# Design review: a minibinder for a halobacterial DUF7344 protein

The target was a DUF7344 domain-containing protein from Halobacteria.

Target sequence: MSAKKSVEAGDSLSELFDALRHVYRRRILMTVAQQNSQDEDDITSESIADGNDDALEHLQLELYHIHLPKLADAGFIDWDRDSGVITRGPRFGEIEPLLRLMHNHQDELPDDWP

Starting binder: MSYKEMEERFEKIFKENFKKLSDKDLEEIADEFVKENPKLPFLYGFLDFFRSFKGYGPRFFNLFKDLFSFALKKL

Predicted complex (target, then binder):
């Protein structure tokens, strides 16, 4: 087994945990794992139950400019900017086992988790 | 140190210190493991993921153990 293969596996693992380190990205990925598609509006309504207008606007800006591009660029989701629809990307199978582990533990975790 | 020994050591540290672990403590733990095995740099990303859970406590231990075991199997 070559050193290059071992390093490449470690880099892939770091990419998976980087995708999962933000709560909004965890919610996006876990919802897509449970459904074939998701809408941007559903994300915002689920992420902020009853915040002020500034909190909602900040969430929408972060989703549009940071989190959705990051997940799409990594290949974990497909994001249609025109429709706002989010589906599983070509690399979703790499992160899906982690999402299943997280889902299987959900009853042990706080109610507002992820 | 073996991967099994690393899992056991992580489990002990987590169970004994879960309320007192700081970001610095976690970095020192990762530094120690990476120093002994240079193929474990994913631990820094794993720690960053771990730190994203504000209010972290013993309820998260089983998840972290399974995620850690999953990561080691990929190596």
């Amino acid at each position: 087994m070559s050193a290059k293969k071992s390093v490449e596996a470690g880099d892939s693992l770091s990419e998976l945990f980087d995708a999962l380190r933000h709560v909004y990205r965890r919610r996006i990925l876990m919802t897509v794992a449970q459904q074939n598609s998701q809408d941007e509006d559903d994300i915002t309504s689920e992420s902020i139950a009853d915040g002020n207008d500034d909190a909602l606007e900040h969430l929408q800006l972060e989703l549009y400019h940071i989190h959705l591009p990051k997940l799409a660029d990594a290949g974990f989701i497909d994001w249609d900017r025109d429709s706002g629809v989010i589906t599983r990307g070509p690399r979703f199978g790499e992160i899906e086992p982690l999402l299943r582990l997280m889902h299987n533990h959900q009853d042990e975790l706080p109610d507002d988790w992820p | 140190m073996s991967y099994k020994e690393m899992e056991e050591r992580f489990e002990k540290i987590f169970k004994e210190n879960f309320k007192k672990l700081s970001d610095k403590d976690l970095e020192e733990i990762a530094d120690e493991f990476v120093k002994e095995n240079p193929k474990l740099p994913f631990l820094y990303g794993f720690l960053d993921f771990f730190r994203s859970f504000k209010g972290y406590g013993p309820r998260f231990f089983n998840l972290f153990k399974d995620l850690f075991s999953f990561a080691l199997k990929k190596l």

All structures and binding effects here were model predictions, and experiments might show otherwise.

1. Aspartate in place of the binder's Phe49, with leucine in place of Arg59, was predicted to weaken binding greatly against the starting baseline. No reliable complex emerged. Phe49 had rested against target Phe17, Leu20 and Arg21, where burying a carboxylate was probably costly. Leucine also could not reproduce Arg59's side-chain hydrogen bonding.

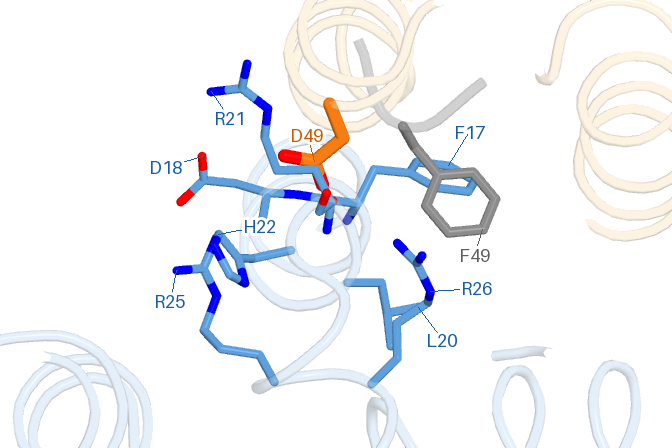
Aspartate (orange) in place of Phe49 (gray), overlaid on the baseline pose, with target Phe17, Leu20 and Arg21 (blue). Throughout, dashed lines are the polar contacts of just the one model drawn; a bond that most other predictions lack is treated as absent in the text.

2. Arginine in place of Asp48 and valine in place of Phe61 left predicted binding about the same, and neither was kept. Arg48 still touched target Arg21, with the like charges apparently tolerated. Position 61 made no lasting target contact before or after.

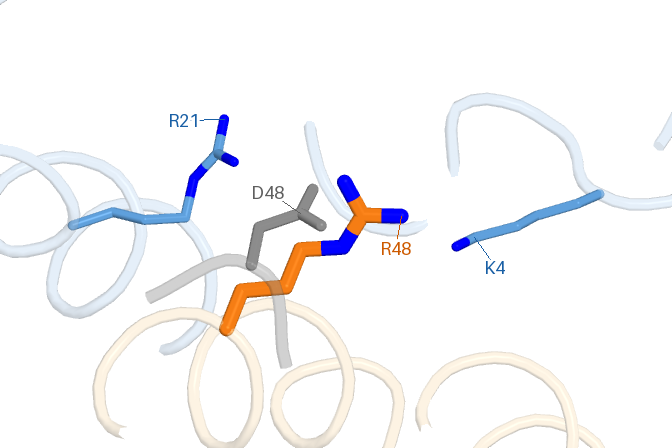
Arginine in place of Asp48, with target Lys4 and Arg21.

3. With tyrosine in place of Lys39 and tryptophan in place of Phe60, the design was expected to be a weaker binder. Position 39 lost target Ser6. Phe60 had met target Leu109, Pro110 and Trp113, but tryptophan kept only Pro110, suggesting that the larger ring fitted poorly.

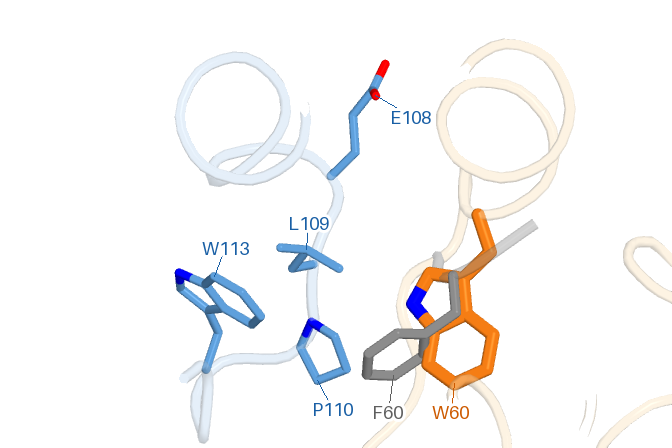
Tryptophan in place of Phe60, with target Leu109, Pro110 and Trp113.

4. Tyrosine in place of Phe53 and lysine in place of Leu67 were predicted to diminish binding sharply. The binder's placement became uncertain. Leu67 had lain against target Leu98 and Leu101, likely poor surroundings for a charge, though the hydroxyl added near target Arg26 and Trp113 may also have mattered.

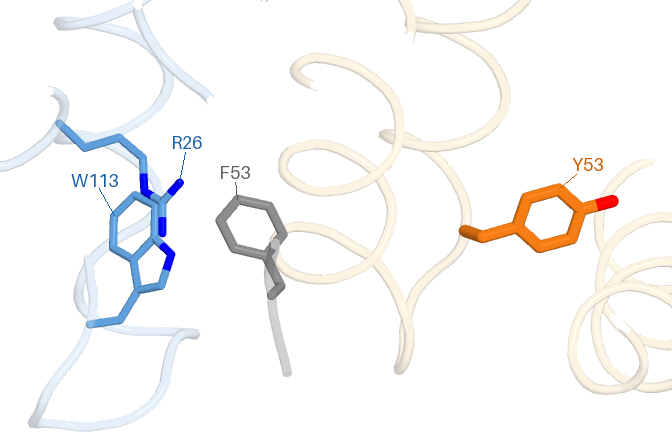
Tyrosine in place of Phe53, overlaid on the baseline pose, with target Arg26 and Trp113.

5. Isoleucine in place of Phe42, alongside tryptophan in place of Phe60, was predicted to weaken binding. Ile42 kept target Leu13 and added Ser14, but Trp60 only grazed target Leu109. Binder Ser52 also lost its hydrogen bond to the target's Arg21 backbone. These losses probably outweighed the gains.

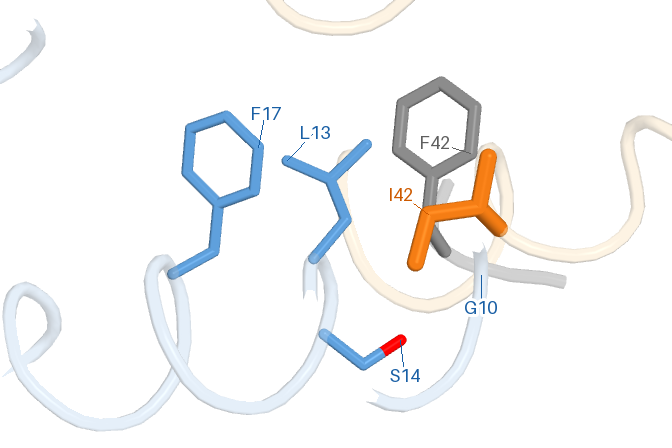
Isoleucine in place of Phe42, with target Leu13, Ser14 and Phe17.

6. Aspartate in place of Phe42 and valine in place of Phe70 were expected to make a much weaker binder. No dependable arrangement was found. Plausibly, a charge suited target Leu13 poorly, while valine was too short to cover target Pro97, Leu98 and Leu101 as the ring had.

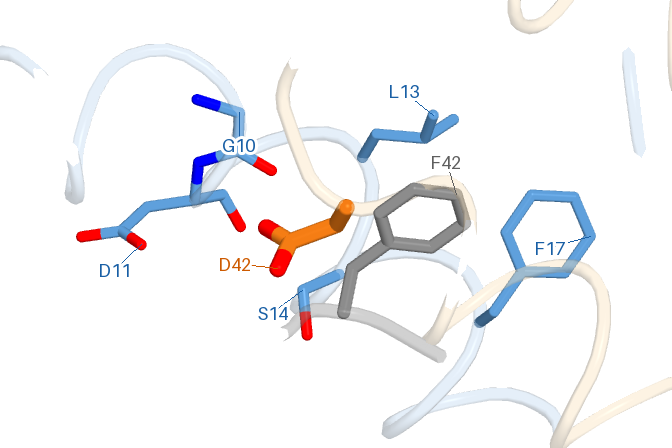
Aspartate in place of Phe42, with target Asp11, Leu13 and Phe17.

7. Asparagine in place of Phe46, paired with tryptophan in place of Phe60, was predicted to weaken binding severely. The complex could not be modelled with confidence. Earlier Trp60 designs had suffered less, which suggested an added cost from replacing the aromatic contact with target Phe17 by a polar amide.

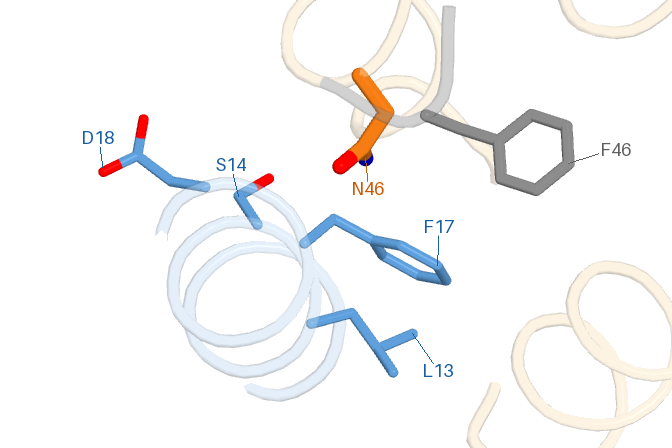
Asparagine in place of Phe46, with target Ser14, Phe17 and Asp18.

8. Valine in place of Lys39 and isoleucine in place of Ala71 were predicted to diminish binding greatly. The binder found no clear position. Ala71 had fitted against target Leu13 and Phe17, so a branched side chain may have crowded a space suited to a methyl group.

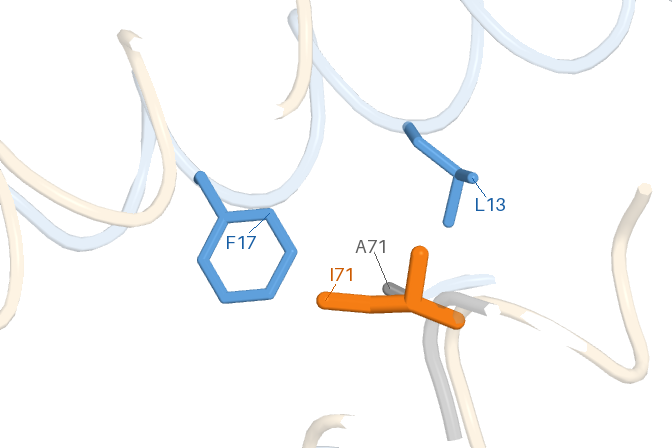
Isoleucine in place of Ala71, with target Leu13 and Phe17.

9. The design with threonine in place of Leu63 and lysine in place of Phe70 was expected to be a far weaker binder. Its docking was unresolved. Leu63 had contacted target Met102, His105 and Trp113, and Phe70 the patch around target Leu98. Both swaps brought polarity to largely nonpolar surfaces, a likely penalty.

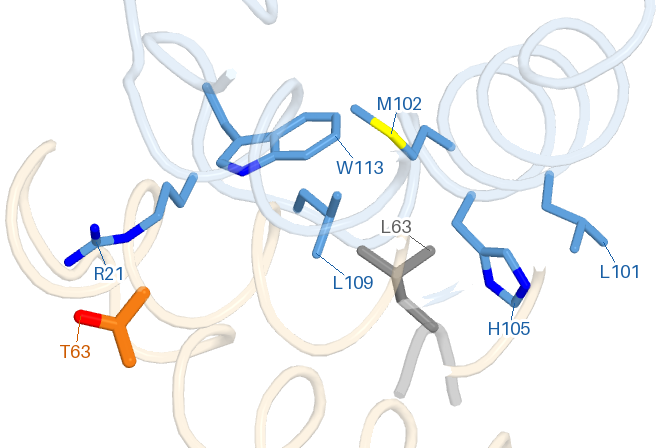
Threonine in place of Leu63, overlaid on the baseline pose, with target Met102, His105 and Trp113.

10. Asparagine in place of Ser52 and tyrosine in place of Leu67 were predicted to weaken binding drastically. No trustworthy interface formed. Asparagine may have been too long to reproduce serine's hydrogen bonds to target Arg26 and the Arg21 backbone, and tyrosine too bulky beside target Leu98 and Leu101.

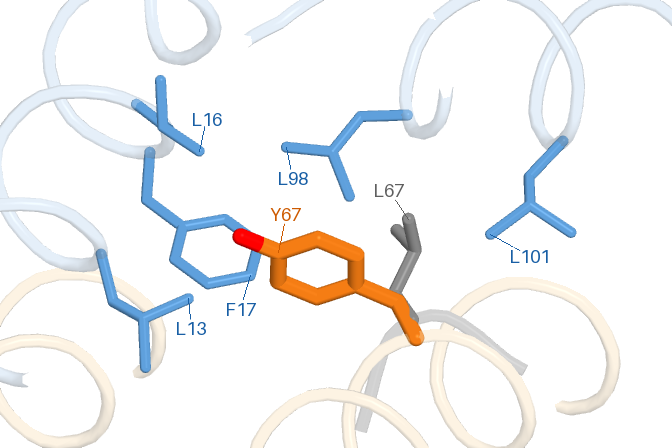
Tyrosine in place of Leu67, overlaid on the baseline pose, with target Phe17, Leu98 and Leu101.

11. Methionine in place of Glu11 and glycine in place of Arg59 were predicted to strengthen binding, and both entered the baseline. Arg59 had hydrogen-bonded to the backbone of target Glu108 and Leu109 and touched Pro110. Gly59 bonded to target Glu108 backbone to backbone, perhaps because shedding the side chain allowed a closer approach. Position 11 had no steady target contact either way, while binder Glu27 gained contact with target Met1 and a salt bridge to target Lys5. Neither swap could be credited alone.

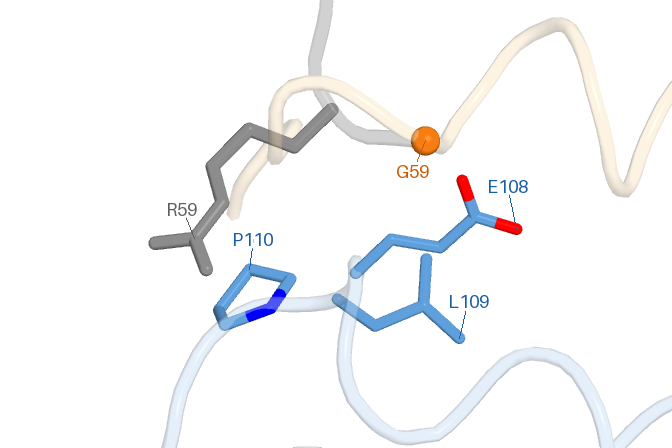
Glycine in place of Arg59, with target Glu108, Leu109 and Pro110.

12. Valine in place of both Phe42 and Phe70 was predicted to diminish binding greatly from the new baseline. Val42 touched target Leu13 and Phe17, but Val70 fell short of target Pro97, and binder Glu27 lost its salt bridge. Nonpolar character alone seemed insufficient without the rings' bulk.

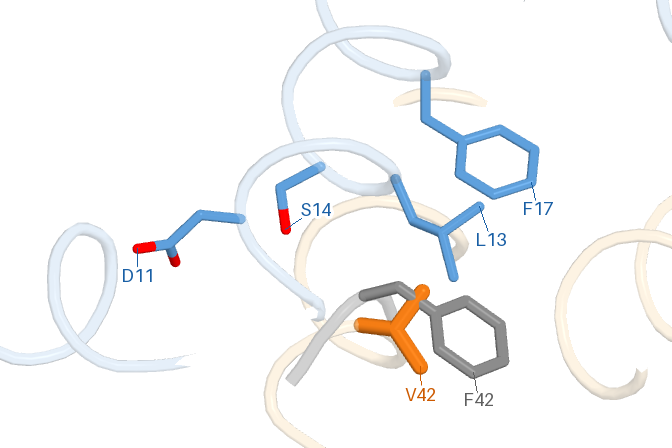
Valine in place of Phe42, with target Leu13 and Phe17.

13. Histidine in place of Gly59 and leucine in place of Lys74 were expected to give a weaker binder. Leu74 preserved the contact with target Leu13. His59 only brushed target Glu108 and Leu109, and the lost backbone hydrogen bond may have contributed, as may binder Asp31's broken salt bridge to target Lys5.

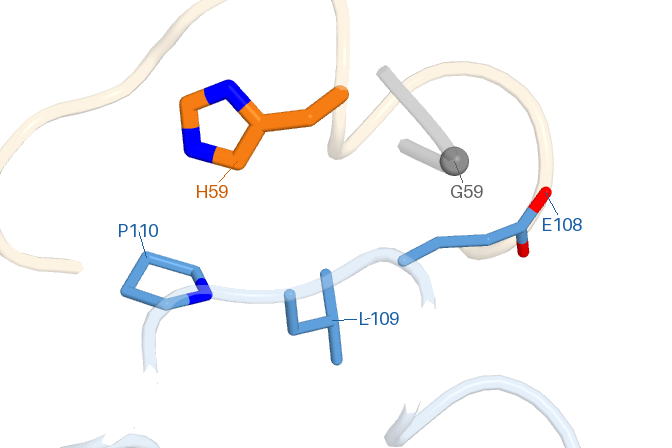
Histidine in place of Gly59, with target Glu108, Leu109 and Pro110.

14. With leucine in place of Ala30 and valine in place of Phe53, binding was predicted to weaken. Val53 kept target Trp113 but lost Arg26, possibly giving up a cation–aromatic attraction. Position 30 lost its glancing contact with target Met1, and the salt bridges to target Lys5 disappeared.

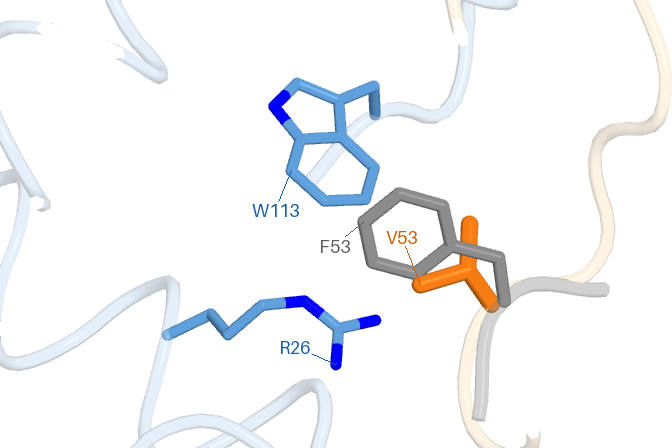
Valine in place of Phe53, with target Arg26 and Trp113.

15. Methionine in place of Phe42 and alanine in place of Ser52 were predicted to diminish binding sharply. Met42 still met target Leu13, but alanine lacked the hydroxyl that had bonded to target Arg26 and the Arg21 backbone. That seemed the likelier cause, although binder Glu27's contacts also vanished.

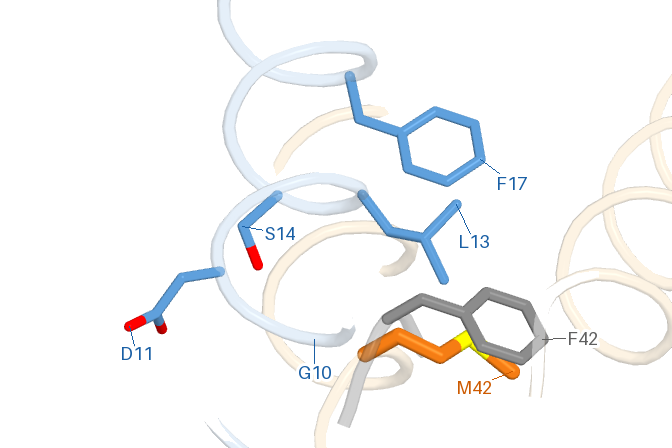
Methionine in place of Phe42, with target Leu13, Ser14 and Phe17.

16. A design carrying leucine in place of Glu27 and lysine in place of Asp48 was expected to be a weaker binder. The binder shifted, both positions lost target Met1, and the salt bridges to target Lys5 broke. Lys48 still touched target Arg21. Since arginine had been tolerated at position 48, losing Glu27 was the more plausible problem.

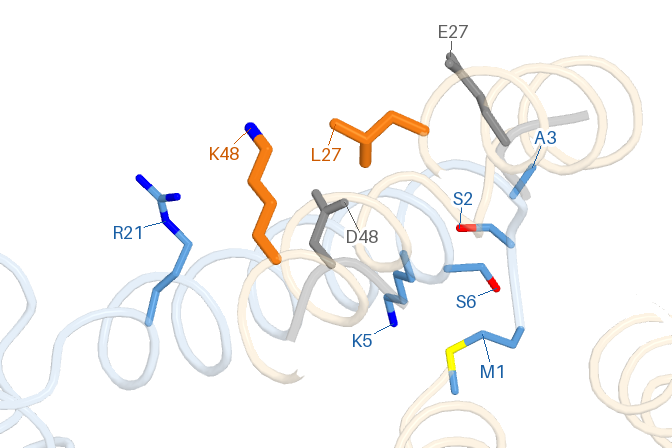
Leucine in place of Glu27 and lysine in place of Asp48, with target Met1, Lys5 and Arg21.

17. Arginine in place of Pro41 and tryptophan in place of Ser52 were predicted to weaken binding. Arg41 formed a salt bridge with target Asp11, which proline had only skimmed. Trp52, however, made no steady target contact, and the new bridge apparently could not repay the loss of serine's hydrogen bonds and binder Glu27's contacts.

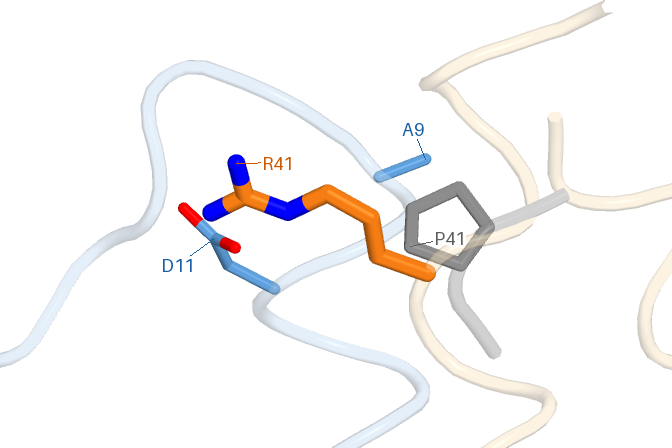
Arginine in place of Pro41, with target Ala9 and Asp11.

18. Valine in place of Tyr44 and arginine in place of Phe70 were expected to yield a much weaker binder. No convincing bound structure resulted. Tyr44 had spanned target Met1, Lys5 and Ser6, probably beyond valine's reach, while arginine brought charge to a position facing target Leu98 and Leu101.

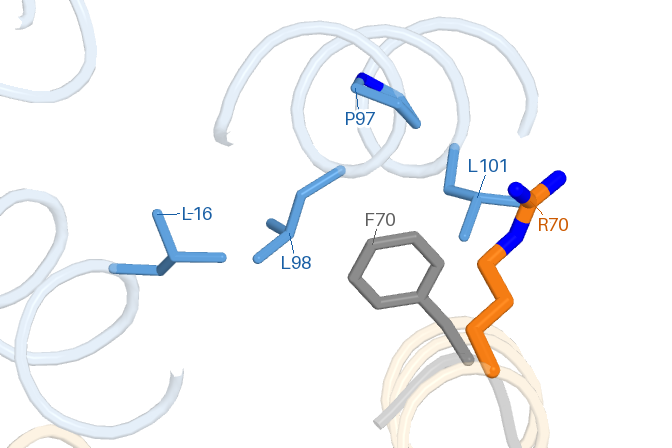
Arginine in place of Phe70, overlaid on the baseline pose, with target Pro97, Leu98 and Leu101.

19. Lysine in place of Arg51 and isoleucine in place of Leu67 were predicted to boost binding, and both were kept. Ile67 retained target Leu98 and traded Leu101 for Phe17, which binder Ala71 also regained. Position 51 made no lasting target contact. A better nonpolar fit was a reasonable explanation, though the swaps were not tested separately.

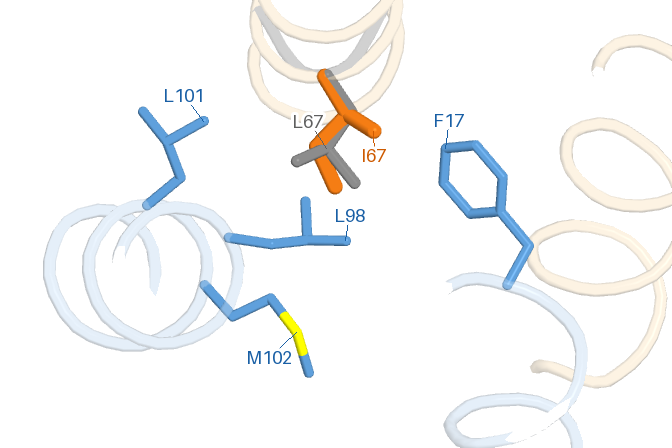
Isoleucine in place of Leu67, with target Phe17, Leu98 and Leu101.

Design 19 was the best overall, carrying Met11, Lys51, Gly59 and Ile67. It had a confidently modelled interface and was expected to be a far stronger binder than the start.

Final binder: MSYKEMEERFMKIFKENFKKLSDKDLEEIADEFVKENPKLPFLYGFLDFFKSFKGYGPGFFNLFKDIFSFALKKL

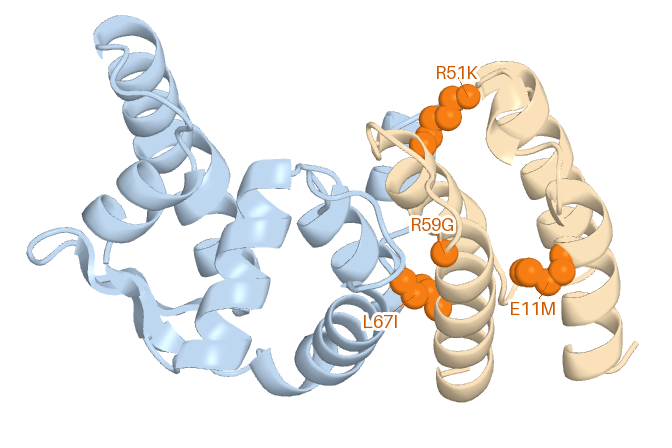
The final complex, with the target pale blue, the binder pale orange and the side chains changed from the start as orange spheres.

The predictions favored a nonpolar binder face with closely matched side-chain sizes, although paired swaps left each position's role an inference. Binder Phe42, Phe46, Phe49 and the small Ala71 covered the target's Leu13, Phe17 and Leu20. Binder Leu63, Ile67 and Phe70 lined the target helix from Pro97 to His105, and binder Phe53 joined target Arg26 and Trp113.

Around that face, the predictions favored a small hydroxyl at binder position 52 for target Arg21 and Arg26, and glycine at 59 beside the target's Glu108 backbone. The best design also held acids at 27 and 31 for target Lys5, with binder Tyr44 alongside. Position 48 appeared tolerant of either charge. The predictions disfavored designs with charged or polar residues in the nonpolar face, valine replacing its rings, extra bulk at 60, 67 or 71, or any tested replacement for Ser52.